# Shaping a minibinder for an Lrp/AsnC family regulator

The target, a bacterial Lrp/AsnC family transcriptional regulator: MTLTDLDTTDYAILHTLQQEGSIANAELARRLSLSPPAVHARVKRLEEQGFIRGYVALLDRERLGFDMLCFIQISLQLHQLEQVMHFRTVVQQIPEVLECHHVTGEYDYLLKVTVRNRQELERLVMEKLTPIPGVARIHTSLVFSEIKASTALPLSQR

The starting minibinder: MKLEKLNDKFVILSMDLERTKDGFSFHVEFAKLDKNGDIIEIREMSGNVKSYEEAYEKAKKEAEKQ

Modelled complex:
Amino acid sequence: MTLTDLDTTDYAILHTLQQEGSIANAELARRLSLSPPAVHARVKRLEEQGFIRGYVALLDRERLGFDMLCFIQISLQLHQLEQVMHFRTVVQQIPEVLECHHVTGEYDYLLKVTVRNRQELERLVMEKLTPIPGVARIHTSLVFSEIKASTALPLSQR
Amino acid sequence: MKLEKLNDKFVILSMDLERTKDGFSFHVEFAKLDKNGDIIEIREMSGNVKSYEEAYEKAKKEAEKQ
């Protein structure tokens, strides 16, 4: 038993929506053998309870001129909470940073970054990342190809 | 997806910069690609630089020594 009150229908809705987020409520209802108002009420509740965080379009970054995708690993040499929190605040404000994760291992943070070209990558590294107090090492890995990029959680129907 | 090319045959795989007293120490890995885009050779170099751009230019010169 989970800490949530999700039933089998809720999981089916979540499974479908993470694959086809623009599906019409009527079509979703048809697939689940529910009335459209019943689907609407369930989807609304899932949104209000935070199981659905939102809806976004997935864009083709290369067609939009974001030619480079990189993973950047950052090592800090900070000993104080204030400096660590400052790093996290600054990184959250950098639009080129798509993800920032605190990780275990040799580096402290793993960033997913997209930029238009090499000059923007250099500017990001030299003007936005290295000046952050405590940044000691920056390792940039360029992505050759994206083999798989999925937002879908591996849900089972319940 | 476009790789950052050093020249017609080589692309950068990774760039490491570590702060030093006078700038940065760097380590760069770059790969030679065949006509199909497959990696056939990986080369690397290290050195000292003041910026990412300086490290990039050093790697470019090294790749030109083919």
């Amino acid at each position: 038993m989970t800490l949530t009150d999700l039933d089998t229908t809720d999981y089916a809705i979540l499974h479908t929506l993470q694959q086809e987020g623009s599906i019409a409520n009527a079509e979703l209802a048809r697939r689940l053998s529910l009335s459209p108002p019943a689907v609407h009420a369930r989807v609304k509740r899932l949104e209000e309870q935070g199981f659905i965080r939102g809806y976004v379009a997935l864009l083709d970054r290369e067609r939009l001129g974001f030619d480079m995708l990189c993973f950047i690993q950052i090592s800090l040499q900070l000993h104080q909470l204030e400096q660590v929190m400052h790093f996290r605040t600054v990184v959250q404000q950098i639009p080129e940073v798509l993800e920032c994760h605190h990780v275990t291992g040799e580096y402290d943070y793993l960033l997913k970054v997209t930029v238009r070209n090499r000059q923007e990558l250099e500017r990001l590294v030299m003007e936005k990342l290295t000046p952050i107090p405590g940044v000691a090492r920056i390792h940039t890995s360029l992505v050759f190809s994206e083999i798989k990029a999925s937002t879908a959680l591996p849900l089972s129907q319940r | 997806m476009k790789l950052e090319k050093l020249n017609d045959k080589f692309v950068i795989l990774s760039m490491d910069l570590e702060r030093t007293k006078d700038g940065f120490s760097f380590h760069v890995e770059f790969a030679k690609l065949d006509k199909n885009g497959d990696i056939i050779e990986i080369r690397e170099m290290s050195g000292n630089v003041k910026s990412y751009e300086e490290a990039y230019e050093k790697a470019k010169k090294e790749a030109e020594k083919q």

The site centres on a target strand, Ala136 to Leu142, which pairs with the binder's first strand through backbone hydrogen bonds. Beside it, a target helix presents Arg118, Glu122 and Met126 to the binder's helix, while a target loop offers Phe144.

All structures and binding outcomes here come from computation, not measurement. Each step starts from the current lead, the best design so far, and is compared with it. Residues are the binder's unless marked as the target's.

## The paired strands and neighbouring helices

What happens with arginine in place of Met15 and tryptophan in place of Tyr52? The design ranks about the same, so neither mutation is kept. Arg15 retains the backbone bond to target Thr140 and reaches target Leu121. Trp52 stays against target Met126 but leaves target Glu122, and Glu4 loses its salt bridge to target Arg118. Gains and losses may cancel.

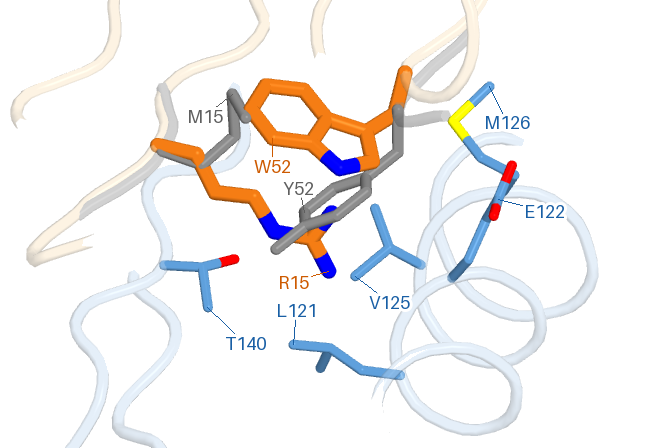
Arginine in place of Met15 and tryptophan in place of Tyr52, with old side chains gray, new ones orange, and target residues including Leu121, Met126 and Thr140 blue. In every panel, a dashed line is a polar contact in that particular model; the text counts only contacts that most of the models share.

What about tryptophan in place of both Tyr52 and Tyr56? The pair is predicted to be harmless but no improvement, and the starting design stays. Trp52 adds contacts with target Leu121 and Thr140, while Trp56 rests on target Arg118 as tyrosine did. Broader contact does not guarantee a higher rank.

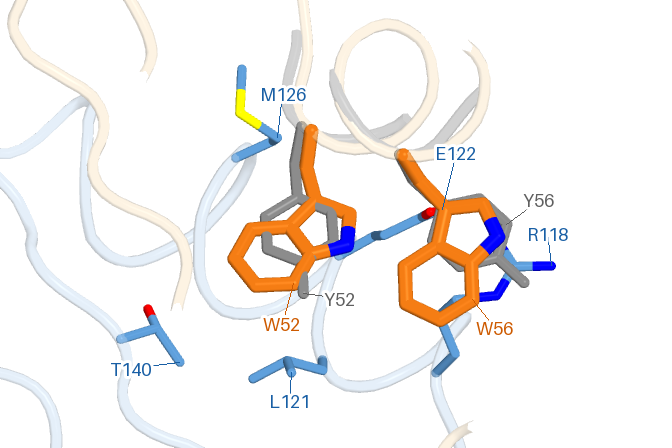
Tryptophan in place of Tyr52 and Tyr56, beside target Arg118, Leu121 and Met126.

How does the binder fare with lysine in place of Glu4, glycine in place of Ser14, arginine in place of Glu18 and alanine in place of Ile39? It ranks far lower, with no reliable placement on the target. Glu4 and Glu18 lie against target Arg118 and Arg137 respectively, so positive replacements may be repelled. Glycine could also loosen the strand.

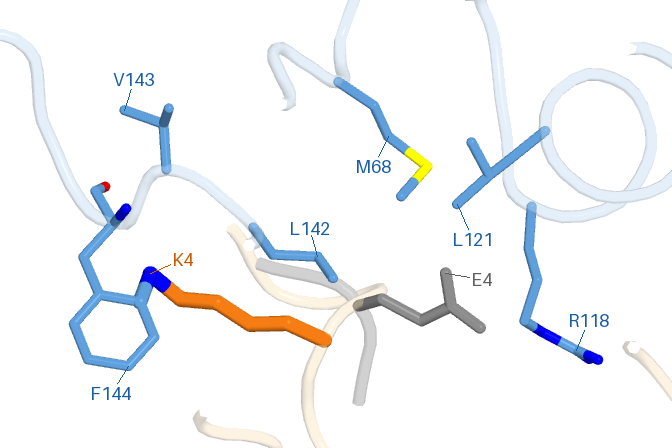
Lysine in place of Glu4, near target Met68, Arg118 and Leu142.

What comes of leucine in place of Ile12, isoleucine in place of Met15 and tryptophan in place of Tyr56? The rank hardly moves, and none is kept. Leu12 meets target Leu142 more fully and Tyr52 reaches target Val125, to no evident benefit. Ile15 and Trp56 repeat their predecessors' contacts.

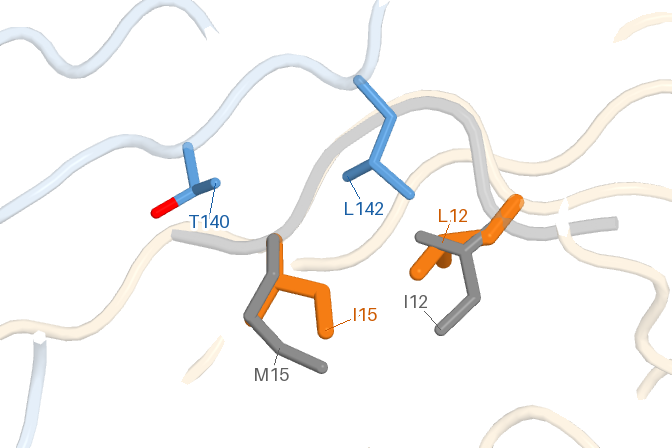
Isoleucine in place of Met15 and leucine in place of Ile12, beside target Thr140 and Leu142.

What follows from alanine in place of Leu3 and leucine in place of Tyr52? The variant is predicted to bind worse, and its docking is uncertain. In the current lead, Leu3 touches target Phe144, and Tyr52 touches target Glu122 and Met126. Smaller side chains may cover these patches less well.

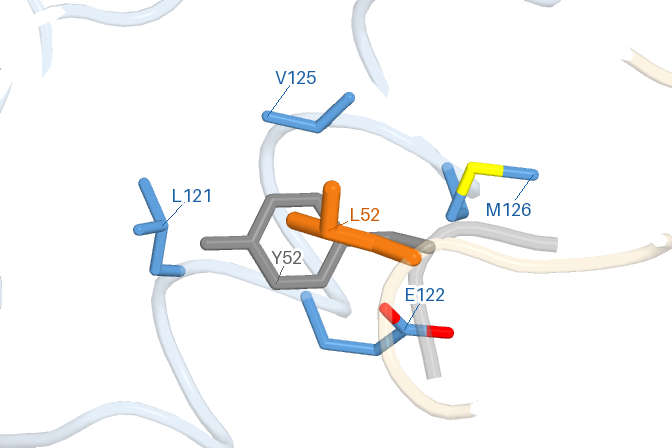
Leucine in place of Tyr52, near target Glu122 and Met126.

How do phenylalanine in place of Ile12, tyrosine in place of Arg19 and proline in place of Glu53 affect the complex? They are predicted to destabilize it greatly, leaving no trustworthy arrangement. Tyrosine probably cannot reproduce Arg19's hydrogen bonds to the backbone of target Thr130 and Val135, and proline may distort the binder's helix.

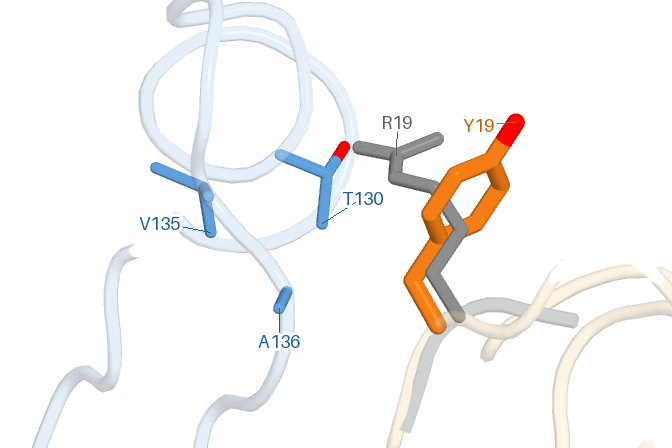
Tyrosine in place of Arg19, overlaid on the earlier design's pose near target Thr130, Val135 and Ala136.

What does lysine in place of Arg19 do alongside tryptophan in place of Tyr52 and Tyr56? This design is predicted to bind better and becomes the current lead. Lys19 keeps the hydrogen bonds to target Thr130 and Val135 and also nestles against both, while Trp52 reaches target Leu121. The tryptophans alone make little difference, which points to lysine, perhaps with their help. Its smaller charged tip may fit this corner more closely.

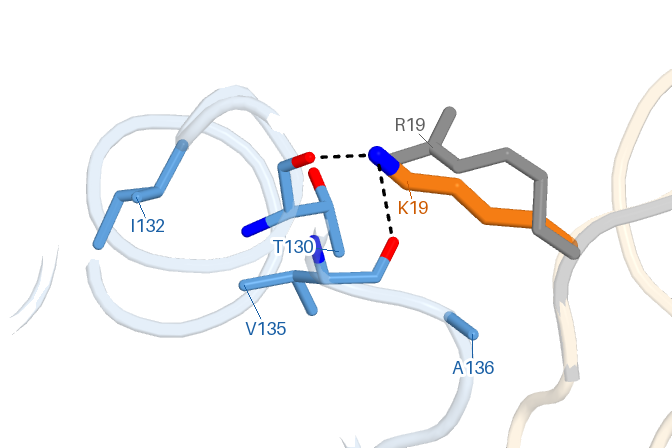
Lysine in place of Arg19, beside target Thr130, Val135 and Ala136.

Where does the design stand with leucine in place of Met15, phenylalanine in place of Asp16 and Glu53, and arginine in place of Lys19? It ranks far lower and cannot be placed confidently. Asp16 forms hydrogen bonds to target Tyr107 and His139 and a salt bridge with target Arg137. Phenylalanine's ring can make none of these, a likely cost on top of losing Lys19.

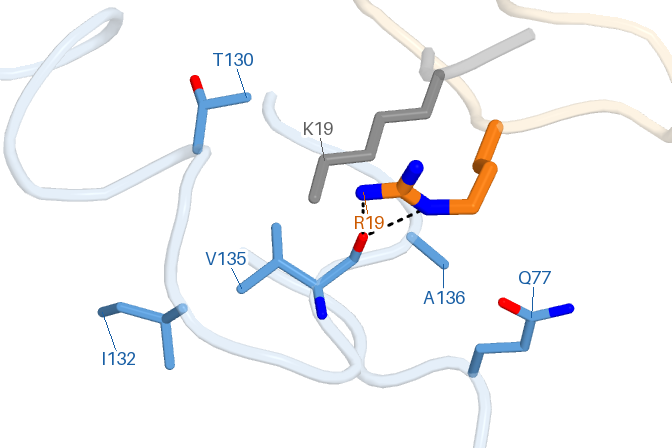
Arginine in place of Lys19, near target Thr130, Val135 and Ala136.

And with proline in place of Asp16, phenylalanine in place of Leu17 and tryptophan in place of Phe24? Predicted binding is far worse, with the binder's position unresolved. Proline removes Asp16's polar contacts and may kink the strand beside Leu17's backbone bond to target Ile138. Tryptophan might crowd target Met126 and Thr130, where Phe24 sits.

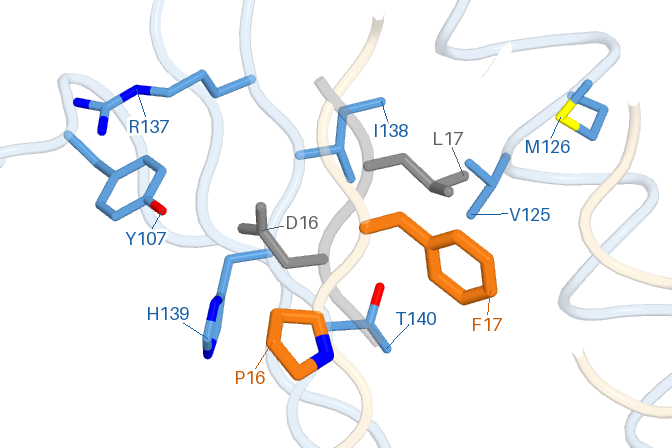
Proline in place of Asp16 and phenylalanine in place of Leu17, near target Tyr107, Arg137, Ile138 and His139.

## The N-terminal loop and the sheet

What is the effect of arginine in place of Met1, leucine in place of Lys2, and methionine in place of Leu13 and Leu33? The set is predicted to be harmful. Arg1 gives up Met1's contacts, including target Val143, Ser145 and Glu146, and Leu2 loses the salt bridge to target Asp67. Both new methionines touch target Phe144, apparently without compensating.

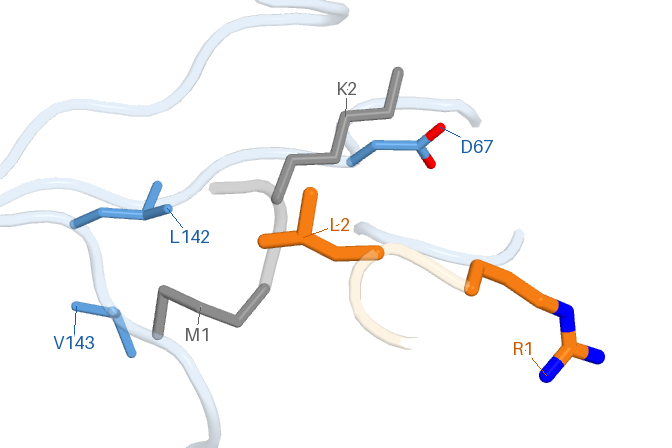
Arginine in place of Met1 and leucine in place of Lys2, with the old binder overlaid on the new pose near target Asp67 and Val143.

What about lysine in place of Met1, aspartate in place of Glu4, glutamine in place of Ser14 and tyrosine in place of Glu18? This step ranks lower. Gln14 and Tyr18 gain hydrogen bonds to target His139 and Arg137 respectively, and Asp4 still pairs with target Arg118. However, Lys1 has no lasting contact and Lys2 loses its salt bridge. Both replacements of Met1 suggest that its nonpolar chain helps seat the terminus.

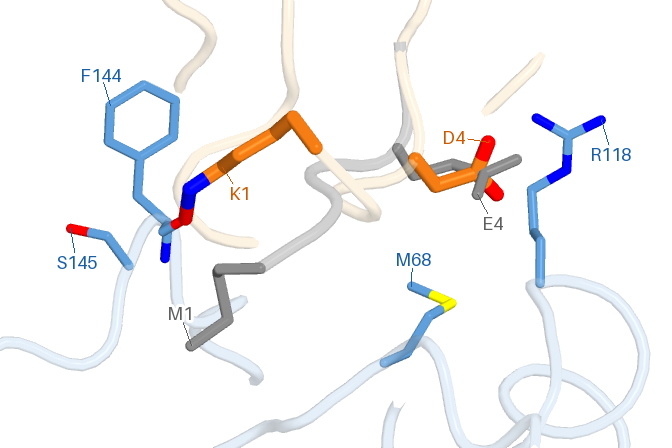
Lysine in place of Met1 and aspartate in place of Glu4, with the old binder overlaid on the new pose near target Arg118, Phe144 and Ser145.

How do leucine in place of Ile12 and threonine in place of His27 fare? They are predicted to be helpful, and both carry forward. Leu12 touches target Leu142 just as isoleucine does, and position 27, on the second strand, makes no lasting target contact either way. The contacts do not explain the gain.

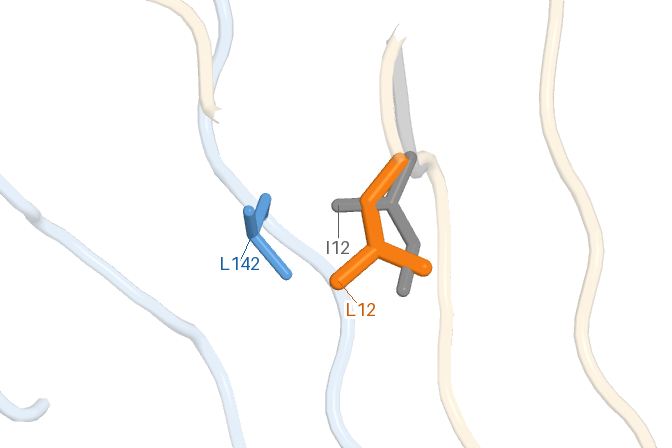
Leucine in place of Ile12, beside target Leu142.

What results from isoleucine in place of Met15, alanine in place of Val28, tyrosine in place of Phe30 and glutamate in place of Lys32? Together they are predicted to stabilize the complex, and all join the current lead. Ile15 keeps the backbone bond to target Thr140, while the others do not steadily engage the target. Ser14 now meets target His139, Ser51 meets target Met126, and Glu53's charge no longer lies close to target Glu122. The binder may have settled differently, but no single mutation can be credited.

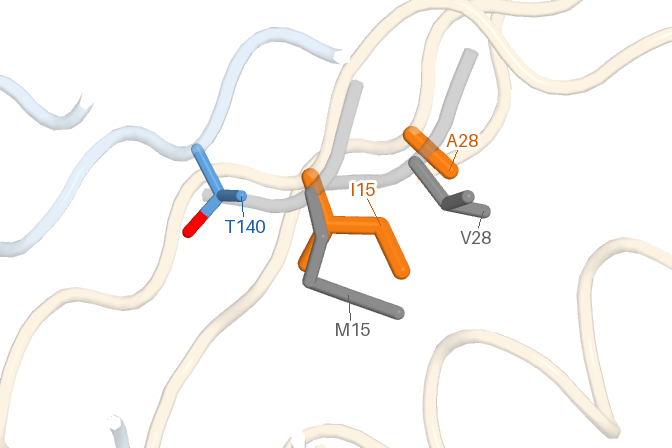
Isoleucine in place of Met15 and alanine in place of Val28, with target Thr140.

What happens with lysine in place of Leu12 and tyrosine in place of Lys50? The variant is predicted to bind far worse. Lys12 still touches target Leu142 but brings positive charge near target Arg118, and Ile39 leaves target Phe144. Position 50 only grazes target Met126 in either form, so repulsion seems the likelier cause.

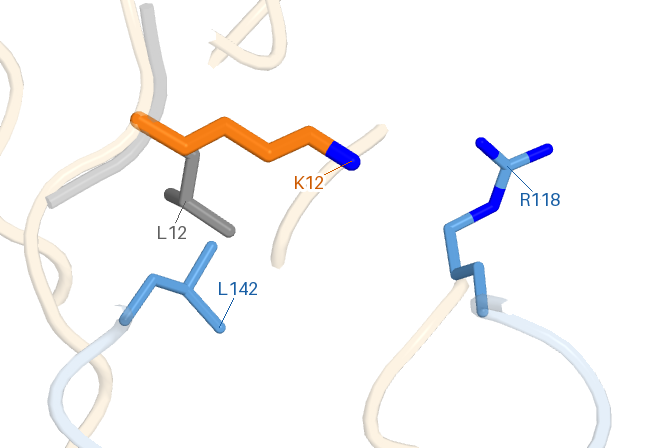
Lysine in place of Leu12, beside target Arg118 and Leu142.

## Around the target helix

How does the binder respond to histidine in place of Lys2, tryptophan in place of Glu4 and Lys19, and glutamine in place of Trp56? It ranks far lower, without dependable docking. The mutations remove Glu4's charge and Trp56's ring from target Arg118, and put bulk where Lys19 bonds to the target backbone. Any of these could contribute.

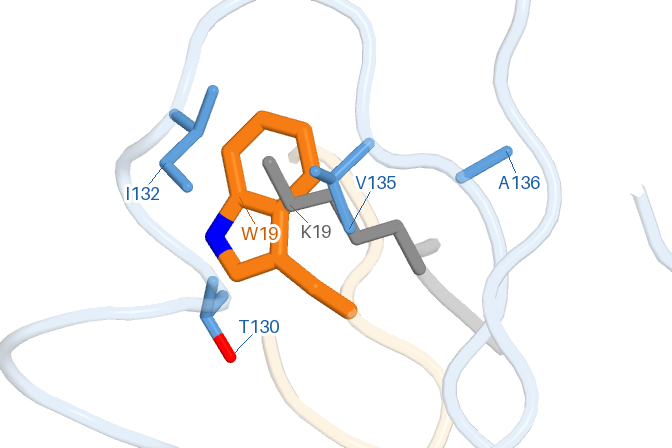
Tryptophan in place of Lys19, near target Thr130, Val135 and Ala136.

What do histidine in place of Trp52 and asparagine in place of Glu53 bring? The pair is predicted to be neutral, so the current lead stays. The smaller ring still covers target Leu121, Val125 and Met126. Target Arg118 trades salt bridges with Glu4 and Glu53 for one with Glu57 and hydrogen bonds with Asn53, perhaps an even exchange.

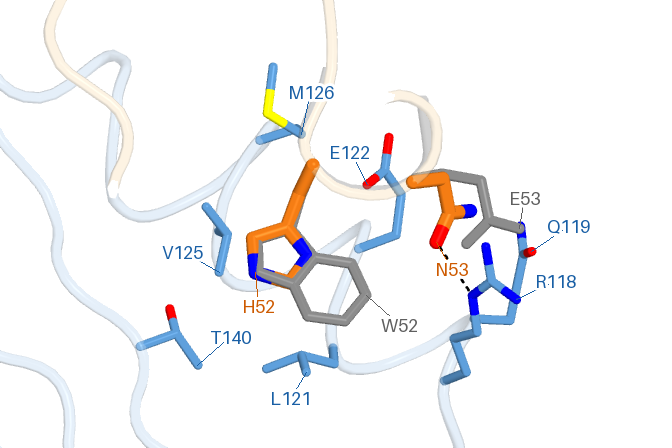
Histidine in place of Trp52 and asparagine in place of Glu53, facing target Arg118, Leu121, Glu122 and Met126.

And arginine in place of Lys5 with asparagine in place of Glu53? The design ranks higher, and both are kept. Position 5 has no persistent target contact before or after. Asn53 replaces the salt bridge to target Arg118 with a hydrogen bond and stays against target Glu122. A neutral amide may suit a spot between opposite charges, though its effect is not isolated.

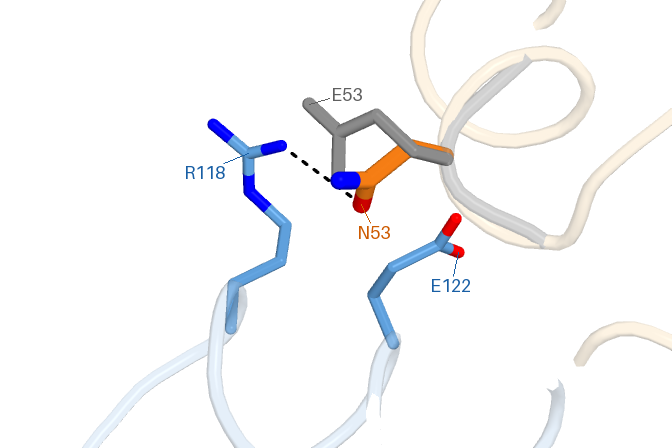
Asparagine in place of Glu53, beside target Arg118 and Glu122.

## The whole interface

The last step gives the best design, which ranks far higher than the start and has a confidently predicted interface. It carries Arg5, Leu12, Ile15, Lys19, Thr27, Ala28, Tyr30, Glu32, Trp52, Asn53 and Trp56.

Its sequence: MKLERLNDKFVLLSIDLEKTKDGFSFTAEYAELDKNGDIIEIREMSGNVKSWNEAWEKAKKEAEKQ

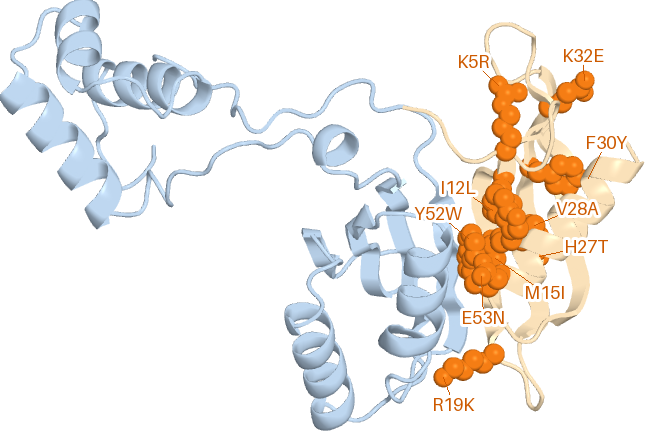
The final complex, with the target pale blue, the binder pale orange and side chains that differ from the start as orange spheres.

The predictions favor a regular strand whose positions 13, 15, 17 and 19 pair with the target's backbone. Along it, they favor aspartate at 16 for target Tyr107, Arg137 and His139, and lysine at 19 for target Thr130 and Val135. Nonpolar side chains at 1, 3, 11, 12, 33 and 39 cover the stretch around target Leu142 and Phe144. The target helix is met by aromatic rings at 24, 52 and 56, an acid at 4 and a neutral amide at 53.

Because the mutations come in groups, the warnings are inferences. The predictions disfavor positive charge at 1, 4 and 12, bulky rings at 16 and 19, and proline in the contacting strand or helix.